A tyrosine set in a helix, next to an isoleucine and a few residues from a phenylalanine, marks the site considered here on a KTSC domain-containing protein from Flavobacterium sp.

Target sequence: MKIFYTLLLLFLISNNSYSQNNCDQLPYSFSSYNEALKLVGNAKFSFVDYLNTSKSTVIQGAKYYSCDNKSGFMIIGVNNQRYIHQGVPINVWNNFKTAGSFGSFYNIYIKNNYQLSLK

Starting nanobody: QVQLVESGGGSVQAGGSLRLSCAASGSTSGIKQIGWYRQAPGKQRELVAAIFLGLGTKYADFVKGRFTISRDNAKNTVYLQMNSLKPEDTAVYYCKAATPAGADSDYAYEYWGQGTQVTVSS

Backbone model:
Amino acid sequence: MKIFYTLLLLFLISNNSYSQNNCDQLPYSFSSYNEALKLVGNAKFSFVDYLNTSKSTVIQGAKYYSCDNKSGFMIIGVNNQRYIHQGVPINVWNNFKTAGSFGSFYNIYIKNNYQLSLK
Amino acid sequence: QVQLVESGGGSVQAGGSLRLSCAASGSTSGIKQIGWYRQAPGKQRELVAAIFLGLGTKYADFVKGRFTISRDNAKNTVYLQMNSLKPEDTAVYYCKAATPAGADSDYAYEYWGQGTQVTVSS
Repeated sequence: MKIFYTLLLLFLISNNSYSQNNCDQLPYSFSSYNEALKLVGNAKFSFVDYLNTSKSTVIQGAKYYSCDNKSGFMIIGVNNQRYIHQGVPINVWNNFKTAGSFGSFYNIYIKNNYQLSLK
Repeated sequence: QVQLVESGGGSVQAGGSLRLSCAASGSTSGIKQIGWYRQAPGKQRELVAAIFLGLGTKYADFVKGRFTISRDNAKNTVYLQMNSLKPEDTAVYYCKAATPAGADSDYAYEYWGQGTQVTVSS
């Protein structure tokens, strides 16, 4: 019961507290990582998904944000740092969620292969 | 341990073609990713093309359509066919392979070749 109230309150506050940006209004390229984290984190996406990484020693959560259900942004915690990836195909995300090792999958398939586009 | 040896680099005129080869040896059965990266002077190393075992291939946006990555499993060799070369393709091209550090490890090993120079003159 407390979790539902917290999620509802946060959801309502989020909808009221930011300038409205749908995901189709996001720029293709960003001026910085911090700008991308802010804009992607505050935008409205048609598909948002979360990976529970409690079994991993190095991966500290991952969220996937897609506007078209084909590709998207991924925000991931790695060794107490946040990273954002762009243009991650939904099949890569789906395989990541079922990987035997999240760290190994990330380092092989995602890291350095889906870089944020910077101006 | 995995050893990677690149070959096939050289100088060509703009519009020309080159074929790069990357021969892999050693403990190659664990390779999950193998592909090509490049680094021009003063620039960061960037992906060109890679084969992801079980997930297909990826090409960087700037090279898609001009380059083709392929693999000969019998020879443990990966190729990059480079067509319609441009002066901006001038770089050192590196072969890279990645393996999991272990079945349940969150770490991966990366192996890099020494690089092969590609120079495209106008």

All structures and outcomes below were predicted by a model, not measured, and real binding may differ. Each mutant was made from the template, the best design up to that point, and compared with it. Substitutions are always in the binder, whose numbering runs sequentially rather than by an antibody scheme.

## Mutant 1: positions 106 and 108

In CDR3, aspartate 106 was changed to valine and alanine 108 to leucine. The starting nanobody had no reliable placement on the target, so neither had assignable contacts. The pair was computed to be unfavorable and was dropped. Adding hydrophobic bulk had left the placement uncertain.

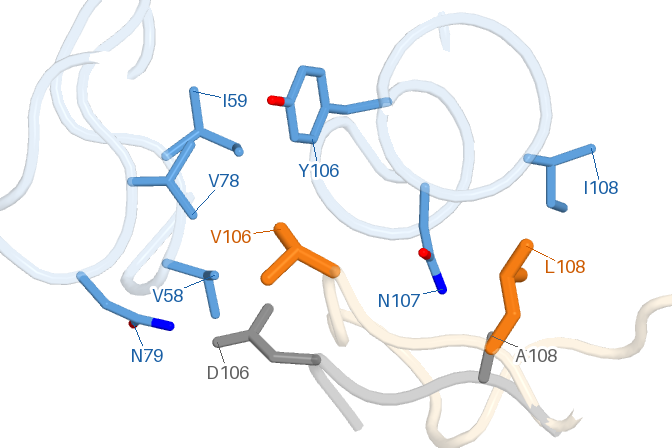
Aspartate 106 to valine and alanine 108 to leucine near target Val58, Tyr106 and Ile108, with the old binder laid onto the new pose (old side chains gray, new ones orange, target blue). These views use one predicted model apiece and draw its polar contacts as dashes; a bond that most other predictions lack is treated as absent in the text.

## Mutant 2: position 55

Leucine 55 to phenylalanine altered a CDR2 residue with no established partners. This was computed to be unfavorable, and leucine stayed. The complex remained too uncertain to suggest why.

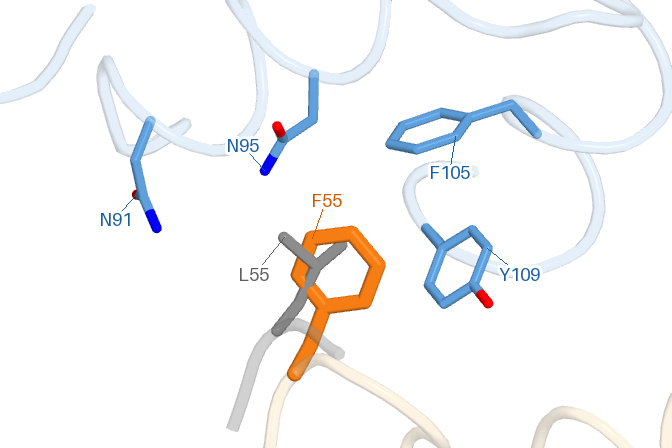
Leucine 55 to phenylalanine, with target Asn91, Asn95, Phe105 and Tyr109.

## Mutant 3: position 106

Aspartate 106, still without defined contacts, was changed to tryptophan. The computed effect was unfavorable, so the template was unchanged. The large aromatic ring brought no dependable binding mode.

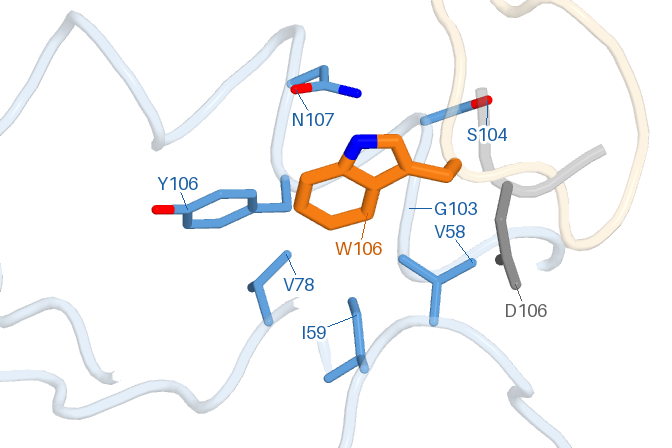
Aspartate 106 to tryptophan, with target Val58, Gly103, Ser104 and Tyr106.

## Mutant 4: positions 54 and 106

Glycine 54 to lysine in CDR2 was combined with aspartate 106 to glutamate; neither original residue had known partners. The combination was computed to be favorable and became the template.

A defined pose emerged. Glu106 hydrogen-bonded to target Ser56 and Ser101 and to the backbone of Thr57 and Gly103. It also lay against Val58 and paired its backbone with that of target Ser104. Hydroxyls and backbone amides suit a carboxylate, and the longer side chain may have reached them better. Lys54 had no consistent contact, but its contribution could not be separated.

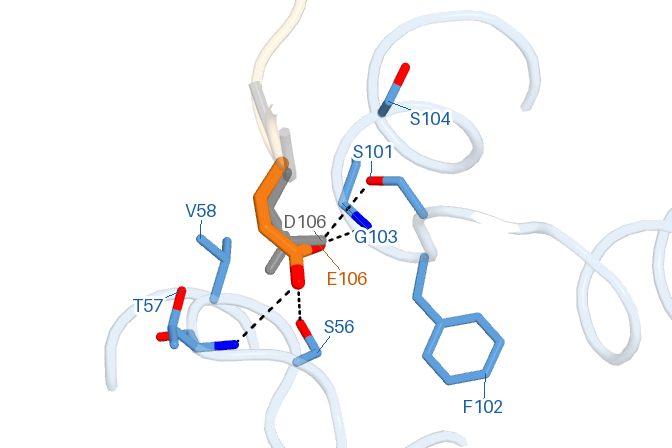
Aspartate 106 to glutamate, with target Ser56, Thr57, Val58, Ser101, Gly103 and Ser104.

## Mutant 5: position 33

Glutamine 33 in CDR1, which only grazed target Ile108 and Asn113, was changed to methionine. Computed to be favorable, the substitution was kept. Met33 touched the same residues just as lightly, so the contacts did not explain the gain.

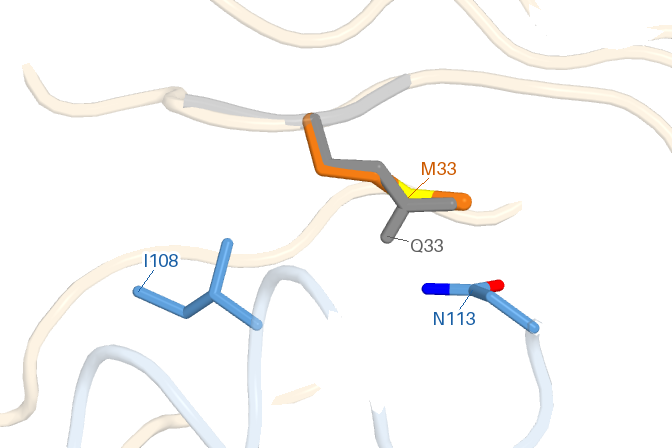
Glutamine 33 to methionine, with target Ile108 and Asn113.

## Mutant 6: position 53

Leucine 53 to aspartate replaced a CDR2 side chain that brushed target Tyr109. The result was computed to be favorable and was carried forward. Asp53 both rested against Tyr109 and hydrogen-bonded to it, probably because a carboxylate can accept a bond from the tyrosine hydroxyl, as leucine cannot.

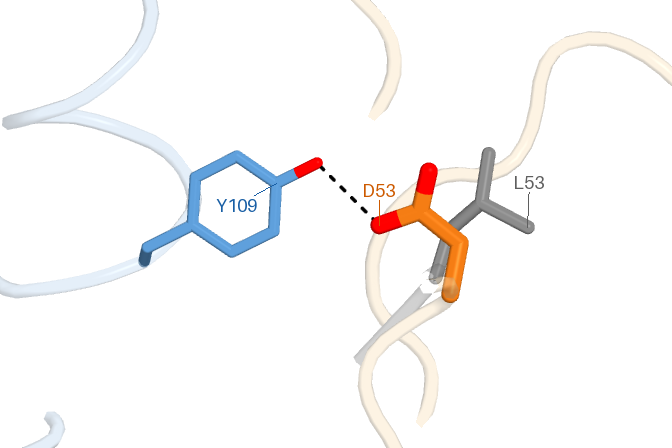
Leucine 53 to aspartate, with target Tyr109.

## Mutant 7: positions 53 and 99

Aspartate 53, bonded to target Tyr109, was changed to arginine, and threonine 99, a CDR3 residue skimming target Ile108, to isoleucine. Together they were computed to be unfavorable and were discarded. Arg53 lost the hydrogen bond and scarcely met Tyr109, while Ile99 gained nothing. The lost bond was a plausible cause, though untested alone.

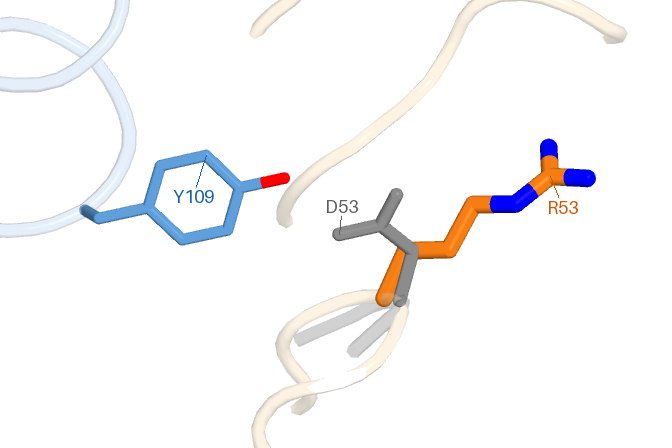
Aspartate 53 to arginine, with target Tyr109.

## Mutant 8: positions 55 and 99

Leucine 55 to phenylalanine was paired with threonine 99 to proline. Leu55 now sat against target Val92, Asn95, Phe105 and Tyr109, whereas Thr99 had only its light contact with Ile108. This mutant was computed to be strongly unfavorable and was set aside. The binder lost its defined placement. Proline may have distorted CDR3, but this mutant alone could not assign the cause.

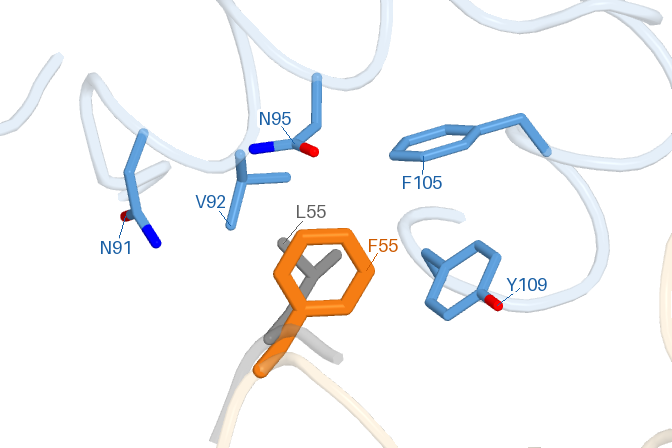
Leucine 55 to phenylalanine, laid onto the earlier design's pose, with target Val92, Asn95, Phe105 and Tyr109.

## Mutant 9: positions 58 and 107

Lysine 58 in CDR2, which leaned on target Tyr114, was changed to arginine, and tyrosine 107 in CDR3, which leaned on target Val58, to methionine. The computed outcome was favorable, and both entered the template. Arg58 kept Tyr114 and added a hydrogen bond to the backbone of target Asn113, while Met107 only grazed target Ser104. A guanidinium suits a backbone carbonyl, but either substitution could have supplied the gain.

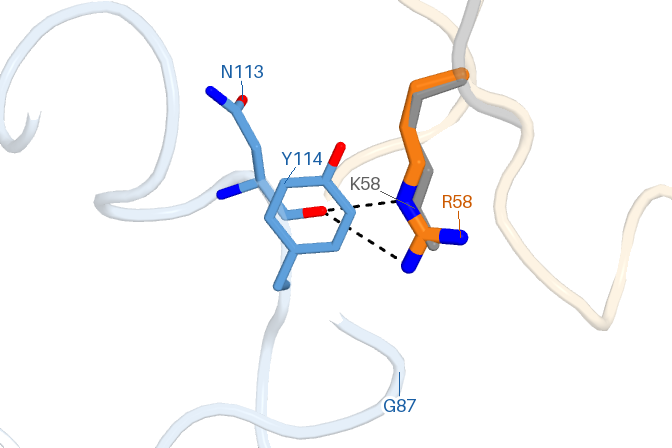
Lysine 58 to arginine, with target Gly87, Asn113 and Tyr114.

## Mutant 10: positions 57 and 58

Threonine 57 to isoleucine changed a CDR2 residue with no lasting target contact, and arginine 58 to histidine changed the partner of target Asn113 and Tyr114. The pair was computed to be roughly neutral and was not adopted. Ile57 found no partner, and His58 kept Tyr114 without the Asn113 bond. That bond was apparently dispensable here, or its loss was offset.

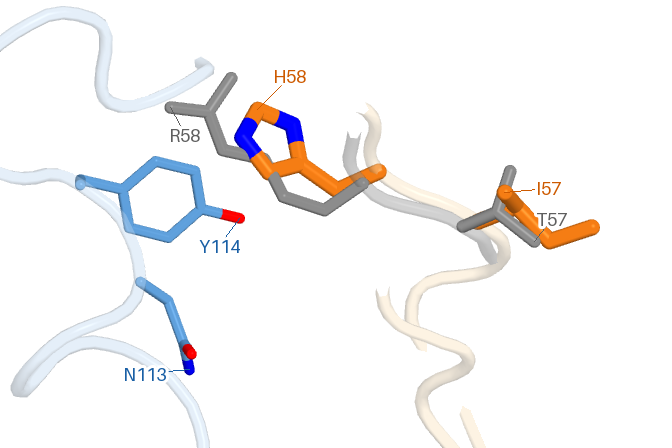
Arginine 58 to histidine and threonine 57 to isoleucine, with target Asn113 and Tyr114.

## Mutant 11: position 32

Lysine 32 in CDR1, lying against target Ile108, was changed to serine. Lysine was retained, as the change was computed to be unfavorable. Ser32 still met Ile108, so no lost partner explained this; the shorter side chain may have covered less hydrophobic surface.

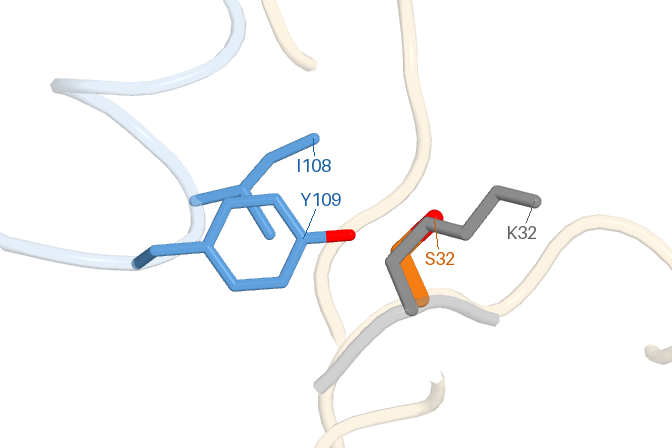
Lysine 32 to serine, with target Ile108 and Tyr109.

## Mutant 12: positions 54 and 106

Lysine 54 to glycine and glutamate 106 to aspartate restored two starting residues. Lys54 by now rested on target Tyr109, and Glu106 was bonded to target Ser56, Thr57, Gly103 and Ser104. The reversal was computed to be strongly unfavorable and was rejected.

Gly54 made no lasting contact. Asp106 still hydrogen-bonded in the same pocket but lost the backbone pairing with Ser104. Elsewhere, binder Tyr37 lost its bond to the backbone of target Asn112, and binder Asp53 bonded to Tyr109 through its backbone instead of its side chain. The binder had probably shifted, though which substitution drove this was unresolved.

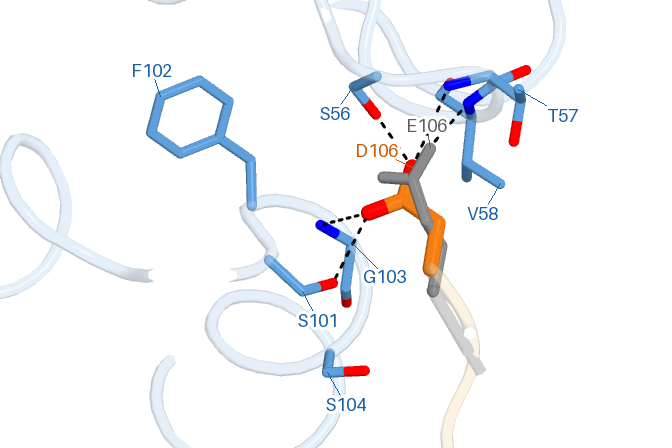
Glutamate 106 to aspartate, with target Ser56, Thr57, Val58, Ser101, Gly103 and Ser104.

## Mutant 13: position 55

Leucine 55, still against target Val92, Asn95, Phe105 and Tyr109, was changed to phenylalanine alone. It was computed to be favorable and joined the template. Phe55 kept those partners and added target Asn91, while binder Lys32 and Asp53 gained packing against Tyr109.

The ring probably filled this partly aromatic patch more fully. Its benefit seemed to require an established pose, which mutant 2 lacked, and the result pointed toward proline as the problem in mutant 8.

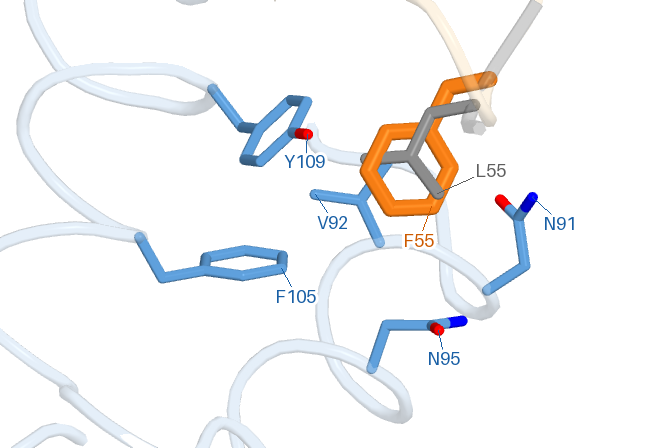
Leucine 55 to phenylalanine, with target Asn91, Val92, Asn95, Phe105 and Tyr109.

## Mutant 14: position 58

Arginine 58, in contact with target Tyr114 and the Asn113 backbone, was changed to glutamine. An unfavorable computed result left arginine in place. Gln58 kept Tyr114 but lost the hydrogen bond. Since the histidine mutant had lost it too at no evident cost, glutamine may also have stacked less well on the tyrosine.

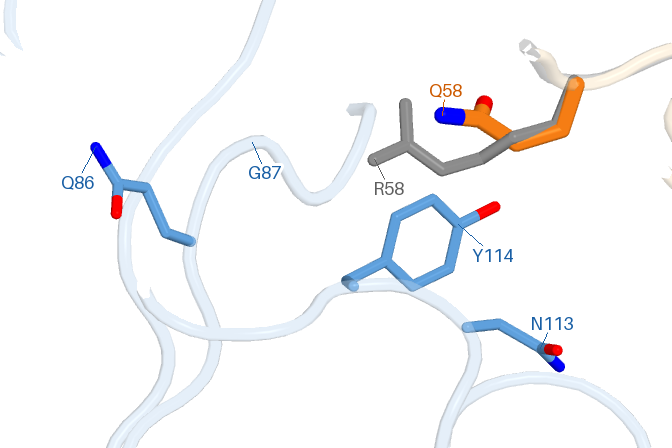
Arginine 58 to glutamine, with target Gln86, Gly87, Asn113 and Tyr114.

## Mutant 15: position 106

Glutamate 106 to threonine replaced the side chain engaging target Ser56, Thr57, Val58 and Gly103. This was computed to be unfavorable, and glutamate remained. Thr106 made only backbone hydrogen bonds, to target Ser101 and Ser104. It presumably lacked both the reach and the carboxylate for the pocket.

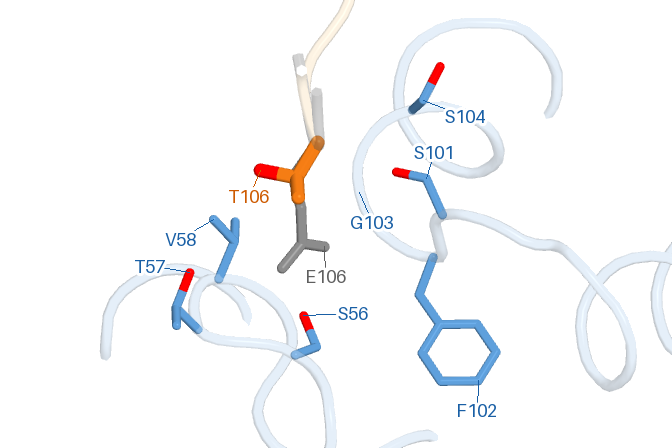
Glutamate 106 to threonine, with target Ser56, Thr57, Val58, Ser101, Gly103 and Ser104.

## Mutant 16: position 55

Phenylalanine 55, nestled among target Asn91, Val92, Asn95, Phe105 and Tyr109, was changed to tyrosine. The added hydroxyl was computed to be strongly unfavorable and was not kept. Tyr55 hydrogen-bonded to Asn95 but lost Asn91 and Val92, and binder Lys54 came off Tyr109. Accommodating the polar group probably displaced the ring and its loop.

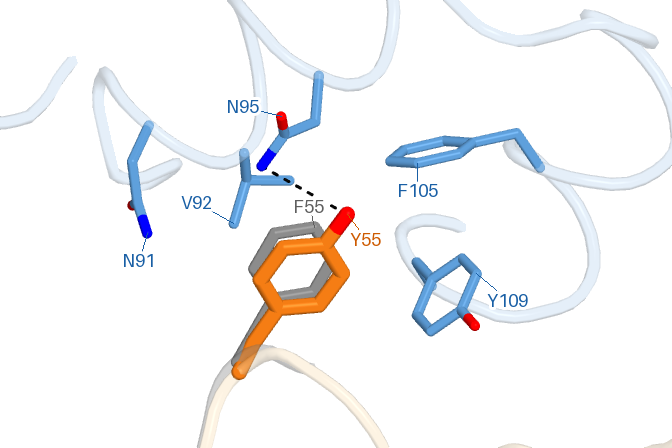
Phenylalanine 55 to tyrosine, with target Asn91, Val92, Asn95, Phe105 and Tyr109.

## What the predictions favored

The best design was mutant 13, computed to be far more favorable than the start, with a confidently modelled interface. It carried Met33, Asp53, Lys54, Phe55, Arg58, Glu106 and Met107.

Final sequence: QVQLVESGGGSVQAGGSLRLSCAASGSTSGIKMIGWYRQAPGKQRELVAAIFDKFGTRYADFVKGRFTISRDNAKNTVYLQMNSLKPEDTAVYYCKAATPAGADSEMAYEYWGQGTQVTVSS

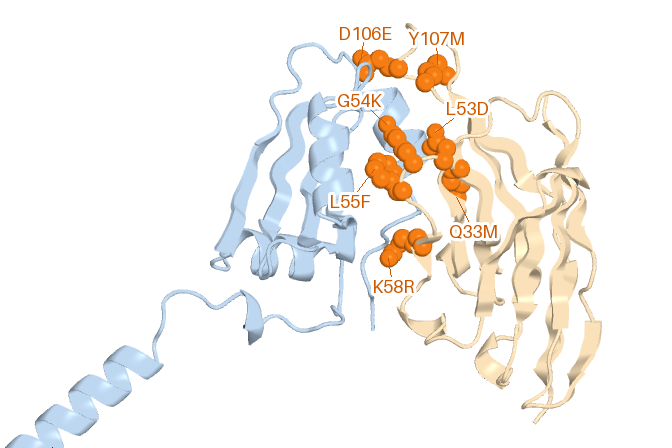
The final complex, with the target pale blue, the binder pale orange and side chains differing from the start as orange spheres.

The predicted interface centered on target Tyr109, surrounded by binder Lys32, Phe52, Asp53, Lys54 and Phe55. Binder Lys32, Ala98, Pro100 and Ala108 covered target Ile108, while framework Tyr37, Arg45 and Leu47 met target Asn112, Asn113 and Gln115.

The predictions favored a nonpolar aromatic ring at binder position 55, a short hydrogen-bond acceptor at 53, and glutamate at 106 for the pocket around target Ser56 and Gly103, introduced together with lysine at 54. They also preferred lysine to serine at 32, methionine to glutamine at 33, and arginine or perhaps histidine at 58, against target Tyr114. They argued against tyrosine at 55, glutamine at 58 and short or hydrophobic side chains at 106. Arginine at 53 and proline at 99 also looked best avoided, although each was tried only alongside another substitution.